Side-chain changes in a nanobody against UPF0201 protein A3K60_05260

The target was the archaeal UPF0201 protein A3K60_05260: MLIVRLSARCYPTESKDKVEKAIRSIFPNVKFEGDDPIHGTSSSIEMFSELLKRQRIRNAARAVLRRGTINRTTVFKLNKQVAAVGKISFSQESHALGDIEVAFESDDIDALIESVAPDTRRIDAS

The starting nanobody was: EVQLVESGGGVVQPGGSLRLSCVASRIGYLIFIVAWYRQTPGNQRDWLATIMIVGTTTYADSVKGRFTVSRDNAKNTVYLQMNSLRPEDTALYYCRDEWYGYWGQGTLVTVSS

The site lay across the target's strands and neighbouring loops, mixing nonpolar residues such as Val75 and Ala103 with charged ones such as Arg5, Arg9 and Glu101. All three of the nanobody's binding loops, CDR1, CDR2 and CDR3, reached it. Every structure and outcome here came from computation, not experiment.

Numbering runs sequentially along each chain, without an antibody scheme. Changed residues are always the nanobody's, and their contact partners the target's. Each variant was compared with the parent sequence, the best design up to then.

1. Tryptophan in place of Val54 and aspartate in place of Thr58, both in CDR2, scored below the parent sequence. Valine had rested against the target's Val75, Phe76, Lys77 and Glu101, and threonine against Arg9. The variant could not be placed reliably, so crowding by the large ring was only a possibility.

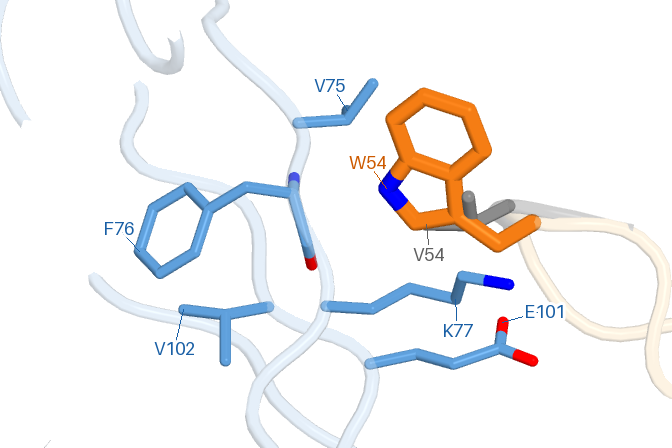
Tryptophan in place of Val54 near target Val75, Phe76, Lys77 and Glu101, with the old side chain gray, the new orange and target residues blue. Here and below, any dashes link polar atoms that lie close in one sampled model; only those that persist from model to model count as bonds in the text.

2. Leucine in place of Ile53 in CDR2 was expected to hurt badly. Isoleucine had touched Val75 while its backbone hydrogen-bonded to Glu101. No dependable binding arrangement emerged with leucine, an isomer, suggesting that the position of the side chain's branch mattered.

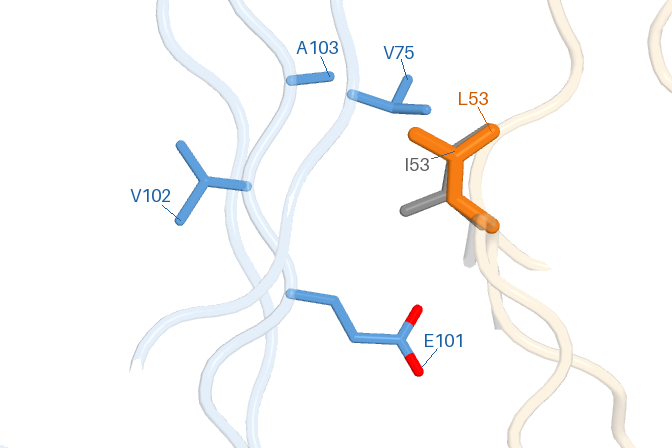
Leucine in place of Ile53, beside target Val75 and Glu101.

3. Isoleucine in place of Phe32 in CDR1 scored below the parent sequence. The ring had spanned Arg5, Leu6 and Ala103, whereas isoleucine kept only Arg5. Although the nanobody's Ile53 picked up Leu6, a broad, flat side chain seemed to cover these strands better.

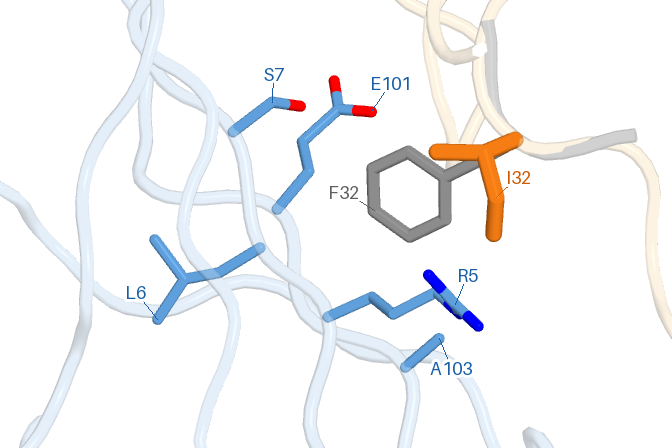
Isoleucine in place of Phe32, near target Arg5, Leu6 and Ala103.

4. Leucine in place of Val54 scored above the parent sequence and was carried forward. It kept valine's contacts with Val75, Phe76, Lys77 and Glu101, including the backbone hydrogen bond. The extra carbon may have filled the space more snugly. Nearby, the nanobody's Thr56 gained contact with target Arg9, and its Thr58 a hydrogen bond to that arginine.

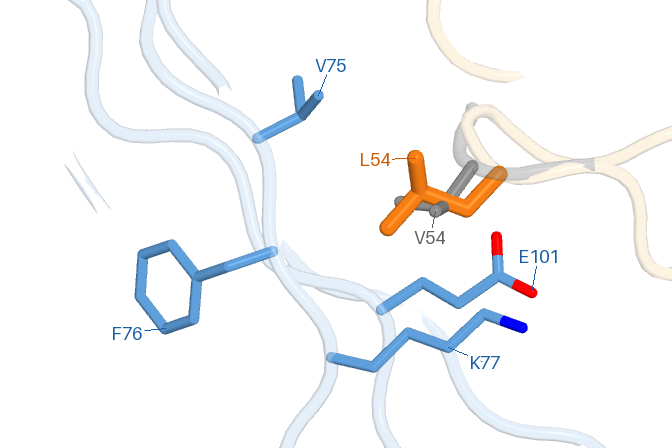
Leucine in place of Val54, among target Val75, Phe76, Lys77 and Glu101.

5. Leucine in place of Tyr100 in CDR3 scored level with the parent sequence and was not kept. Tyrosine had only grazed Arg5 in this parent, and leucine found no lasting partner. Small contact gains elsewhere brought no net benefit.

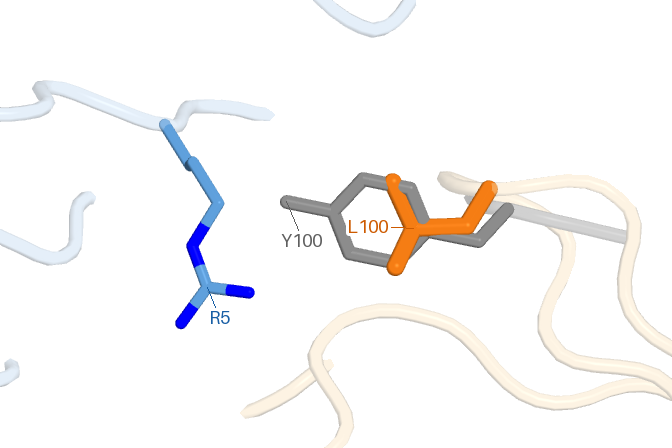
Leucine in place of Tyr100, near target Arg5.

6. Lysine in place of Ile27 in CDR1, with glutamine in place of Thr58, was expected to help, and both joined the parent sequence. Isoleucine had lacked a steady partner, while lysine made a backbone hydrogen bond with Arg72. Glutamine stayed against Arg9 without threonine's hydrogen bond. The nanobody's Arg26 also formed a salt bridge with target Glu105, and its Tyr29 settled against target Arg72. CDR1 appeared better seated, but neither change could be credited alone.

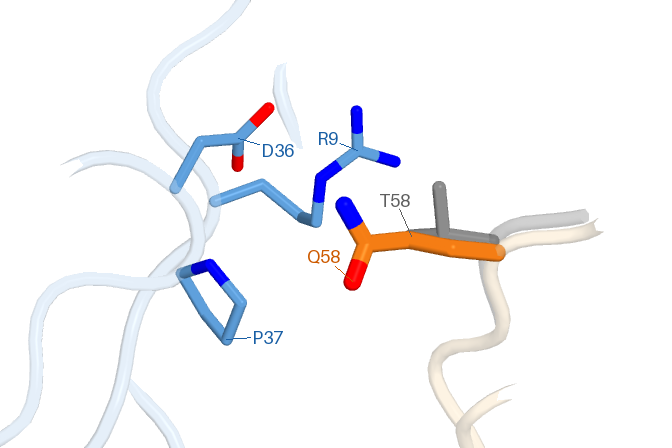
Glutamine in place of Thr58, near target Arg9, Asp36 and Pro37.

7. Tyrosine in place of Phe32 and leucine in place of Ile33, both in CDR1, scored about even, leaving the parent sequence unchanged. Tyrosine held Arg5 and Ala103 and hydrogen-bonded to Glu105, but gave up Leu6 and Ser7. Leucine added Pro37 to the existing His39 contact. The nanobody's Lys27 and Leu30 lost backbone hydrogen bonds, so gains and losses may have cancelled.

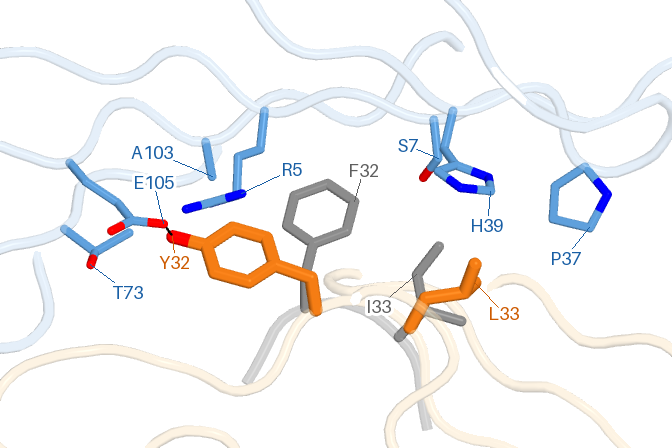
Tyrosine in place of Phe32 and leucine in place of Ile33, near target Arg5, His39 and Glu105.

8. Tryptophan in place of Tyr29 in CDR1, with aspartate in place of Tyr100, scored above the parent sequence, and both were retained. Tryptophan lay against Arg72 and Glu105 as tyrosine had, without its hydrogen bonds to Arg72 and Asp107. Aspartate made no steady contact, whereas Tyr100 had hydrogen-bonded to Arg5 in this parent. The contacts did not explain the gain, though a larger ring can stack well against arginine.

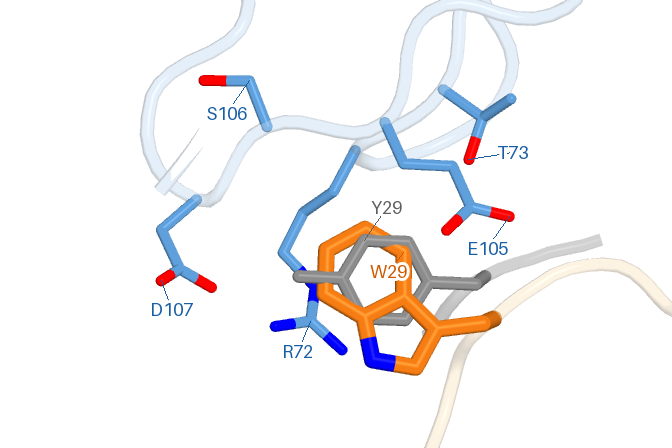
Tryptophan in place of Tyr29, beside target Arg72, Glu105 and Asp107.

9. Histidine in place of Arg26 in CDR1 scored far below the parent sequence. Arginine had paired with Glu105 despite sitting near the target's like-charged Arg5. Histidine, shorter and mostly neutral, held neither, and the nanobody's Leu30 and Met52 lost contacts too. The salt bridge apparently outweighed the repulsion.

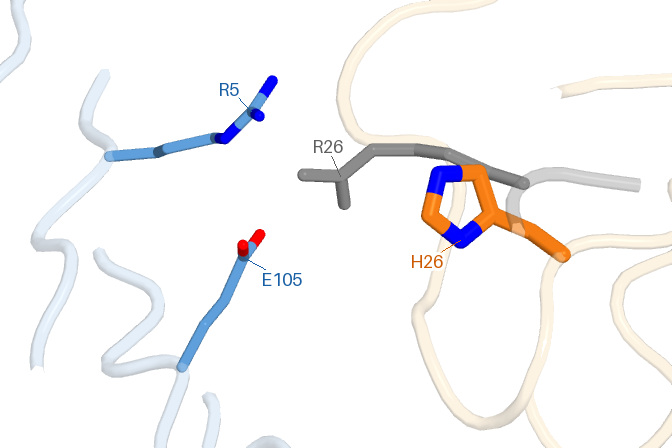
Histidine in place of Arg26, near target Arg5 and Glu105.

10. Tyrosine in place of Glu98 in CDR3 was expected to hurt. Glutamate had scarcely reached His39, while tyrosine lay against both His39 and Pro37. However, the nanobody's Arg26 lost its salt bridge and its Lys27 the bond to target Arg72, perhaps a greater cost than the local gain.

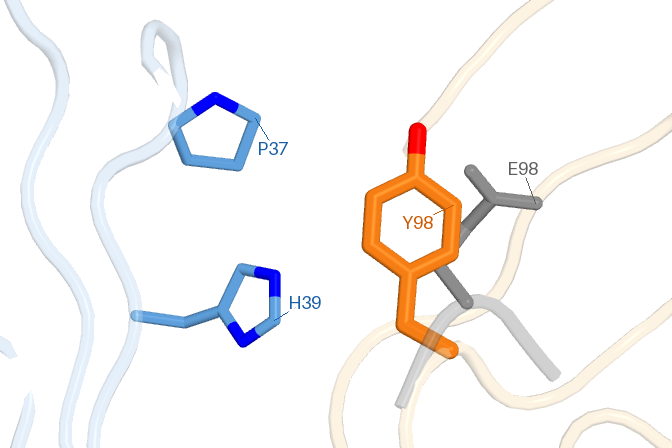
Tyrosine in place of Glu98, beside target Pro37 and His39.

11. Valine in place of Leu30 in CDR1, with asparagine in place of Thr57 in CDR2, scored below the parent sequence. Valine still met Ile70 and Thr73, and position 57 still only brushed Arg9. The nanobody's Gly28 even gained a backbone bond to target Arg72, so the contacts left the decline unexplained.

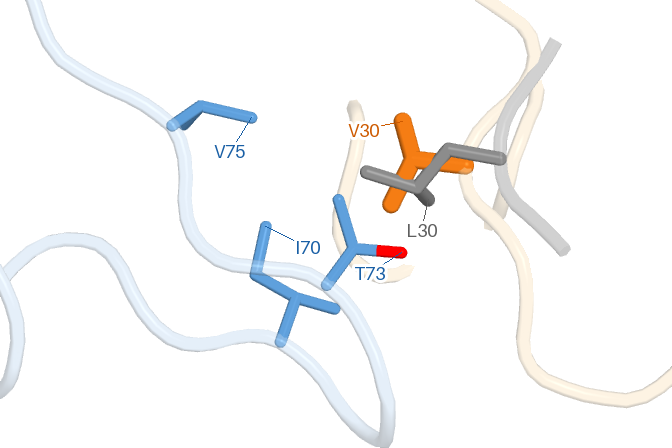
Valine in place of Leu30, near target Ile70 and Thr73.

12. Lysine in place of Ile53 and methionine in place of Leu54 were expected to hurt severely. The original pair had covered Val75 and bonded through the backbone to Glu101, but the variant had no trustworthy placement. A charge against nonpolar Val75 was a plausible cause, though methionine's share was unknown.

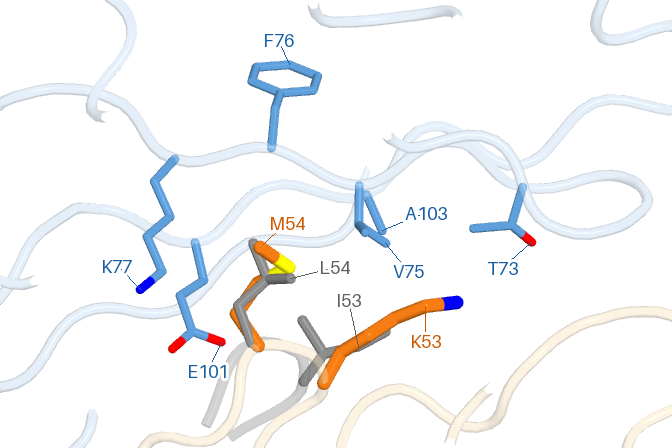
Lysine in place of Ile53 and methionine in place of Leu54, near target Val75, Lys77 and Glu101.

13. Threonine in place of Gly28 in CDR1, with lysine in place of Gln58, scored below the parent sequence. Glutamine by now hydrogen-bonded to the side chain and backbone of Asp36. Lysine kept the backbone bond and the Arg9 contact, and formed a salt bridge with Asp36. Threonine pressed on Arg72, which glycine had hardly touched, but the nanobody's Arg26, Lys27 and Trp29 all lost contacts. Replacing the flexible glycine may have unsettled CDR1.

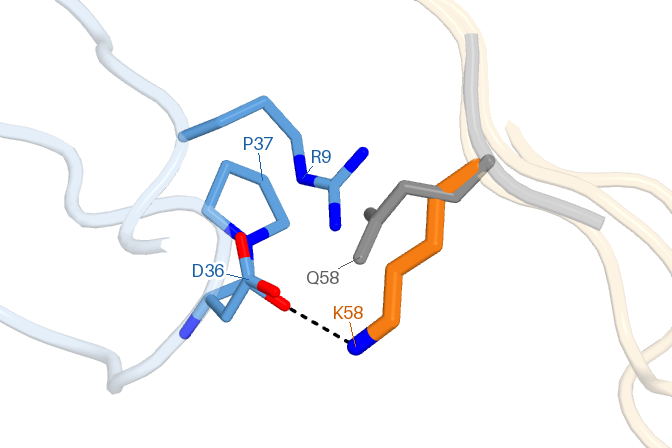
Lysine in place of Gln58, beside target Arg9 and Asp36.

14. Alanine in place of Thr56 in CDR2 was expected to make little difference and was not adopted. The Arg9 contact and the side-chain hydrogen bond to Glu101 disappeared, while the backbone bond to Glu101 survived. The threonine side chain therefore seemed dispensable.

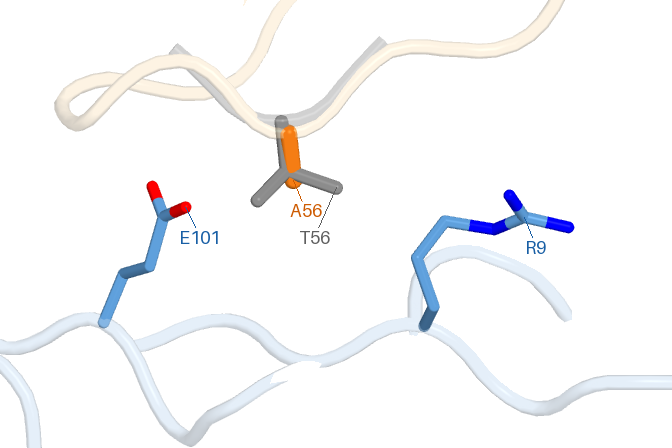
Alanine in place of Thr56, near target Arg9 and Glu101.

15. Isoleucine in place of Trp29, with proline in place of Gly55 in CDR2, scored far below the parent sequence. Isoleucine lost tryptophan's hold on Arg72 and Glu105, and the nanobody's Arg26 and Lys27 lost their bonds too. Proline, like glycine, hardly touched Glu101, but its rigidity could have strained the loop. Either change might have been responsible.

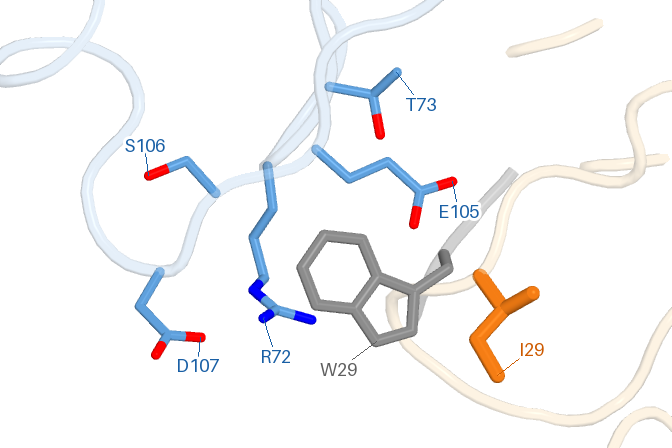
Isoleucine in place of Trp29, near target Arg72 and Glu105.

16. Isoleucine in place of Leu30 was expected to hurt. Both touched Ile70 and Thr73, so the contacts offered no explanation. Like the valine tried earlier, isoleucine branches next to the backbone, a shape that may have fitted less well here.

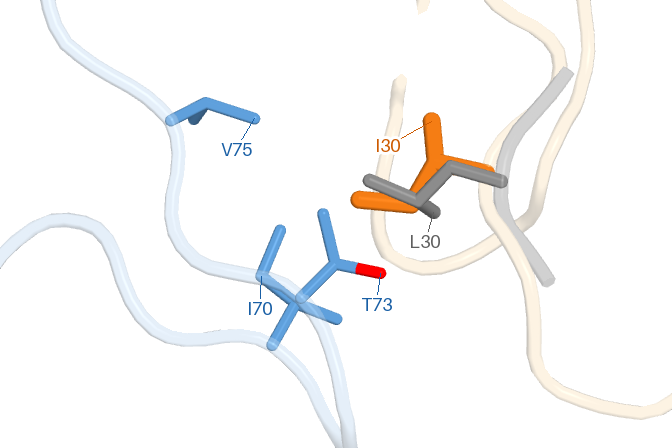
Isoleucine in place of Leu30, beside target Ile70 and Thr73.

17. Tyrosine in place of Arg26, with alanine in place of Gly55, scored below the parent sequence. Tyrosine hydrogen-bonded to Arg5 but could not reproduce the salt bridge to Glu105, while position 55 remained marginal to Glu101. This again suggested that the charge pair mattered, although alanine may have contributed.

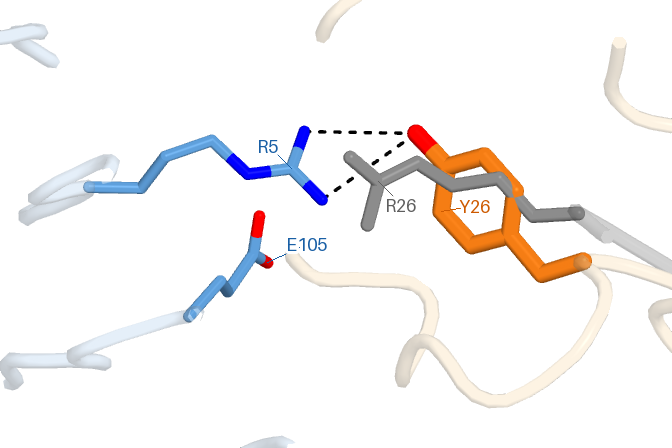
Tyrosine in place of Arg26, near target Arg5 and Glu105.

18. Aspartate in place of Leu54 and tyrosine in place of Gln58 were expected to hurt greatly. Leucine had nestled between Val75, Phe76, Lys77 and Glu101, and glutamine had engaged Arg9 and Asp36. No reliable arrangement was found for the variant. An acid beside Val75 and Glu101 was plausibly unfavorable, but the two changes were not separated.

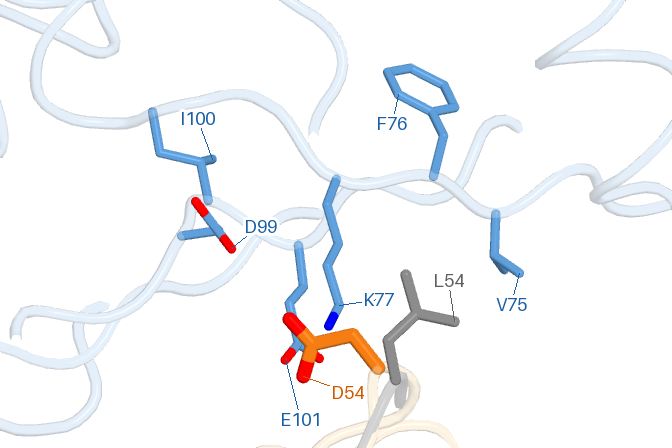
Aspartate in place of Leu54, laid onto the parent's pose near target Val75, Lys77 and Glu101.

The best design overall was variant 8, carrying Lys27, Trp29, Leu54, Gln58 and Asp100. It scored far above the start, with a confidently predicted interface.

Its sequence was: EVQLVESGGGVVQPGGSLRLSCVASRKGWLIFIVAWYRQTPGNQRDWLATIMILGTTQYADSVKGRFTVSRDNAKNTVYLQMNSLRPEDTALYYCRDEWDGYWGQGTLVTVSS

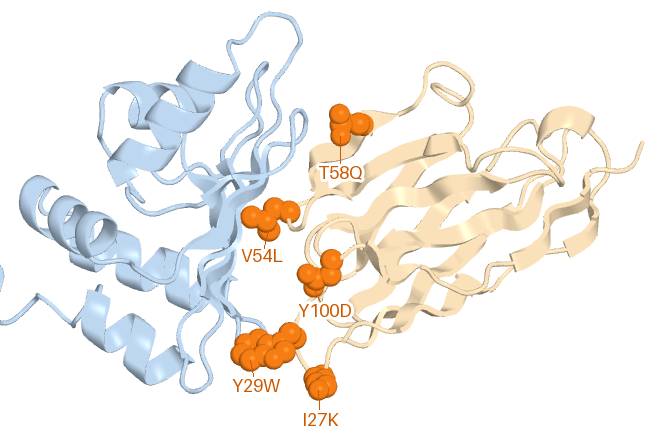
The final complex, with the target pale blue, the nanobody pale orange and side chains differing from the start as orange spheres.

In CDR2, the predictions favored branched nonpolar side chains over target Val75, specifically isoleucine at 53 and leucine at 54, with backbone hydrogen bonds to target Glu101. The nanobody's Met52 covered target Ser7 to Arg9, and its polar Gln58 reached target Asp36. In CDR1, they favored arginine at 26 for target Glu105, a large ring at 29 against target Arg72, leucine at 30 over target Ile70 and Thr73, and an aromatic at 32 across target Arg5 and Ala103. The nanobody's Lys27 supplied a backbone bond to target Arg72, and its Trp99 in CDR3 lay against target Arg5, His39 and Gly40.

Nanobody positions 56 and 100 appeared tolerant. The predictions argued against reshaping Ile53 or Leu30, removing the charge at 26, or gaining a contact at the expense of CDR1's hold. Less certainly, since these changes came in pairs, they disfavored charge at 53 or 54, a bulky ring at 54, and replacing Gly28 or Gly55.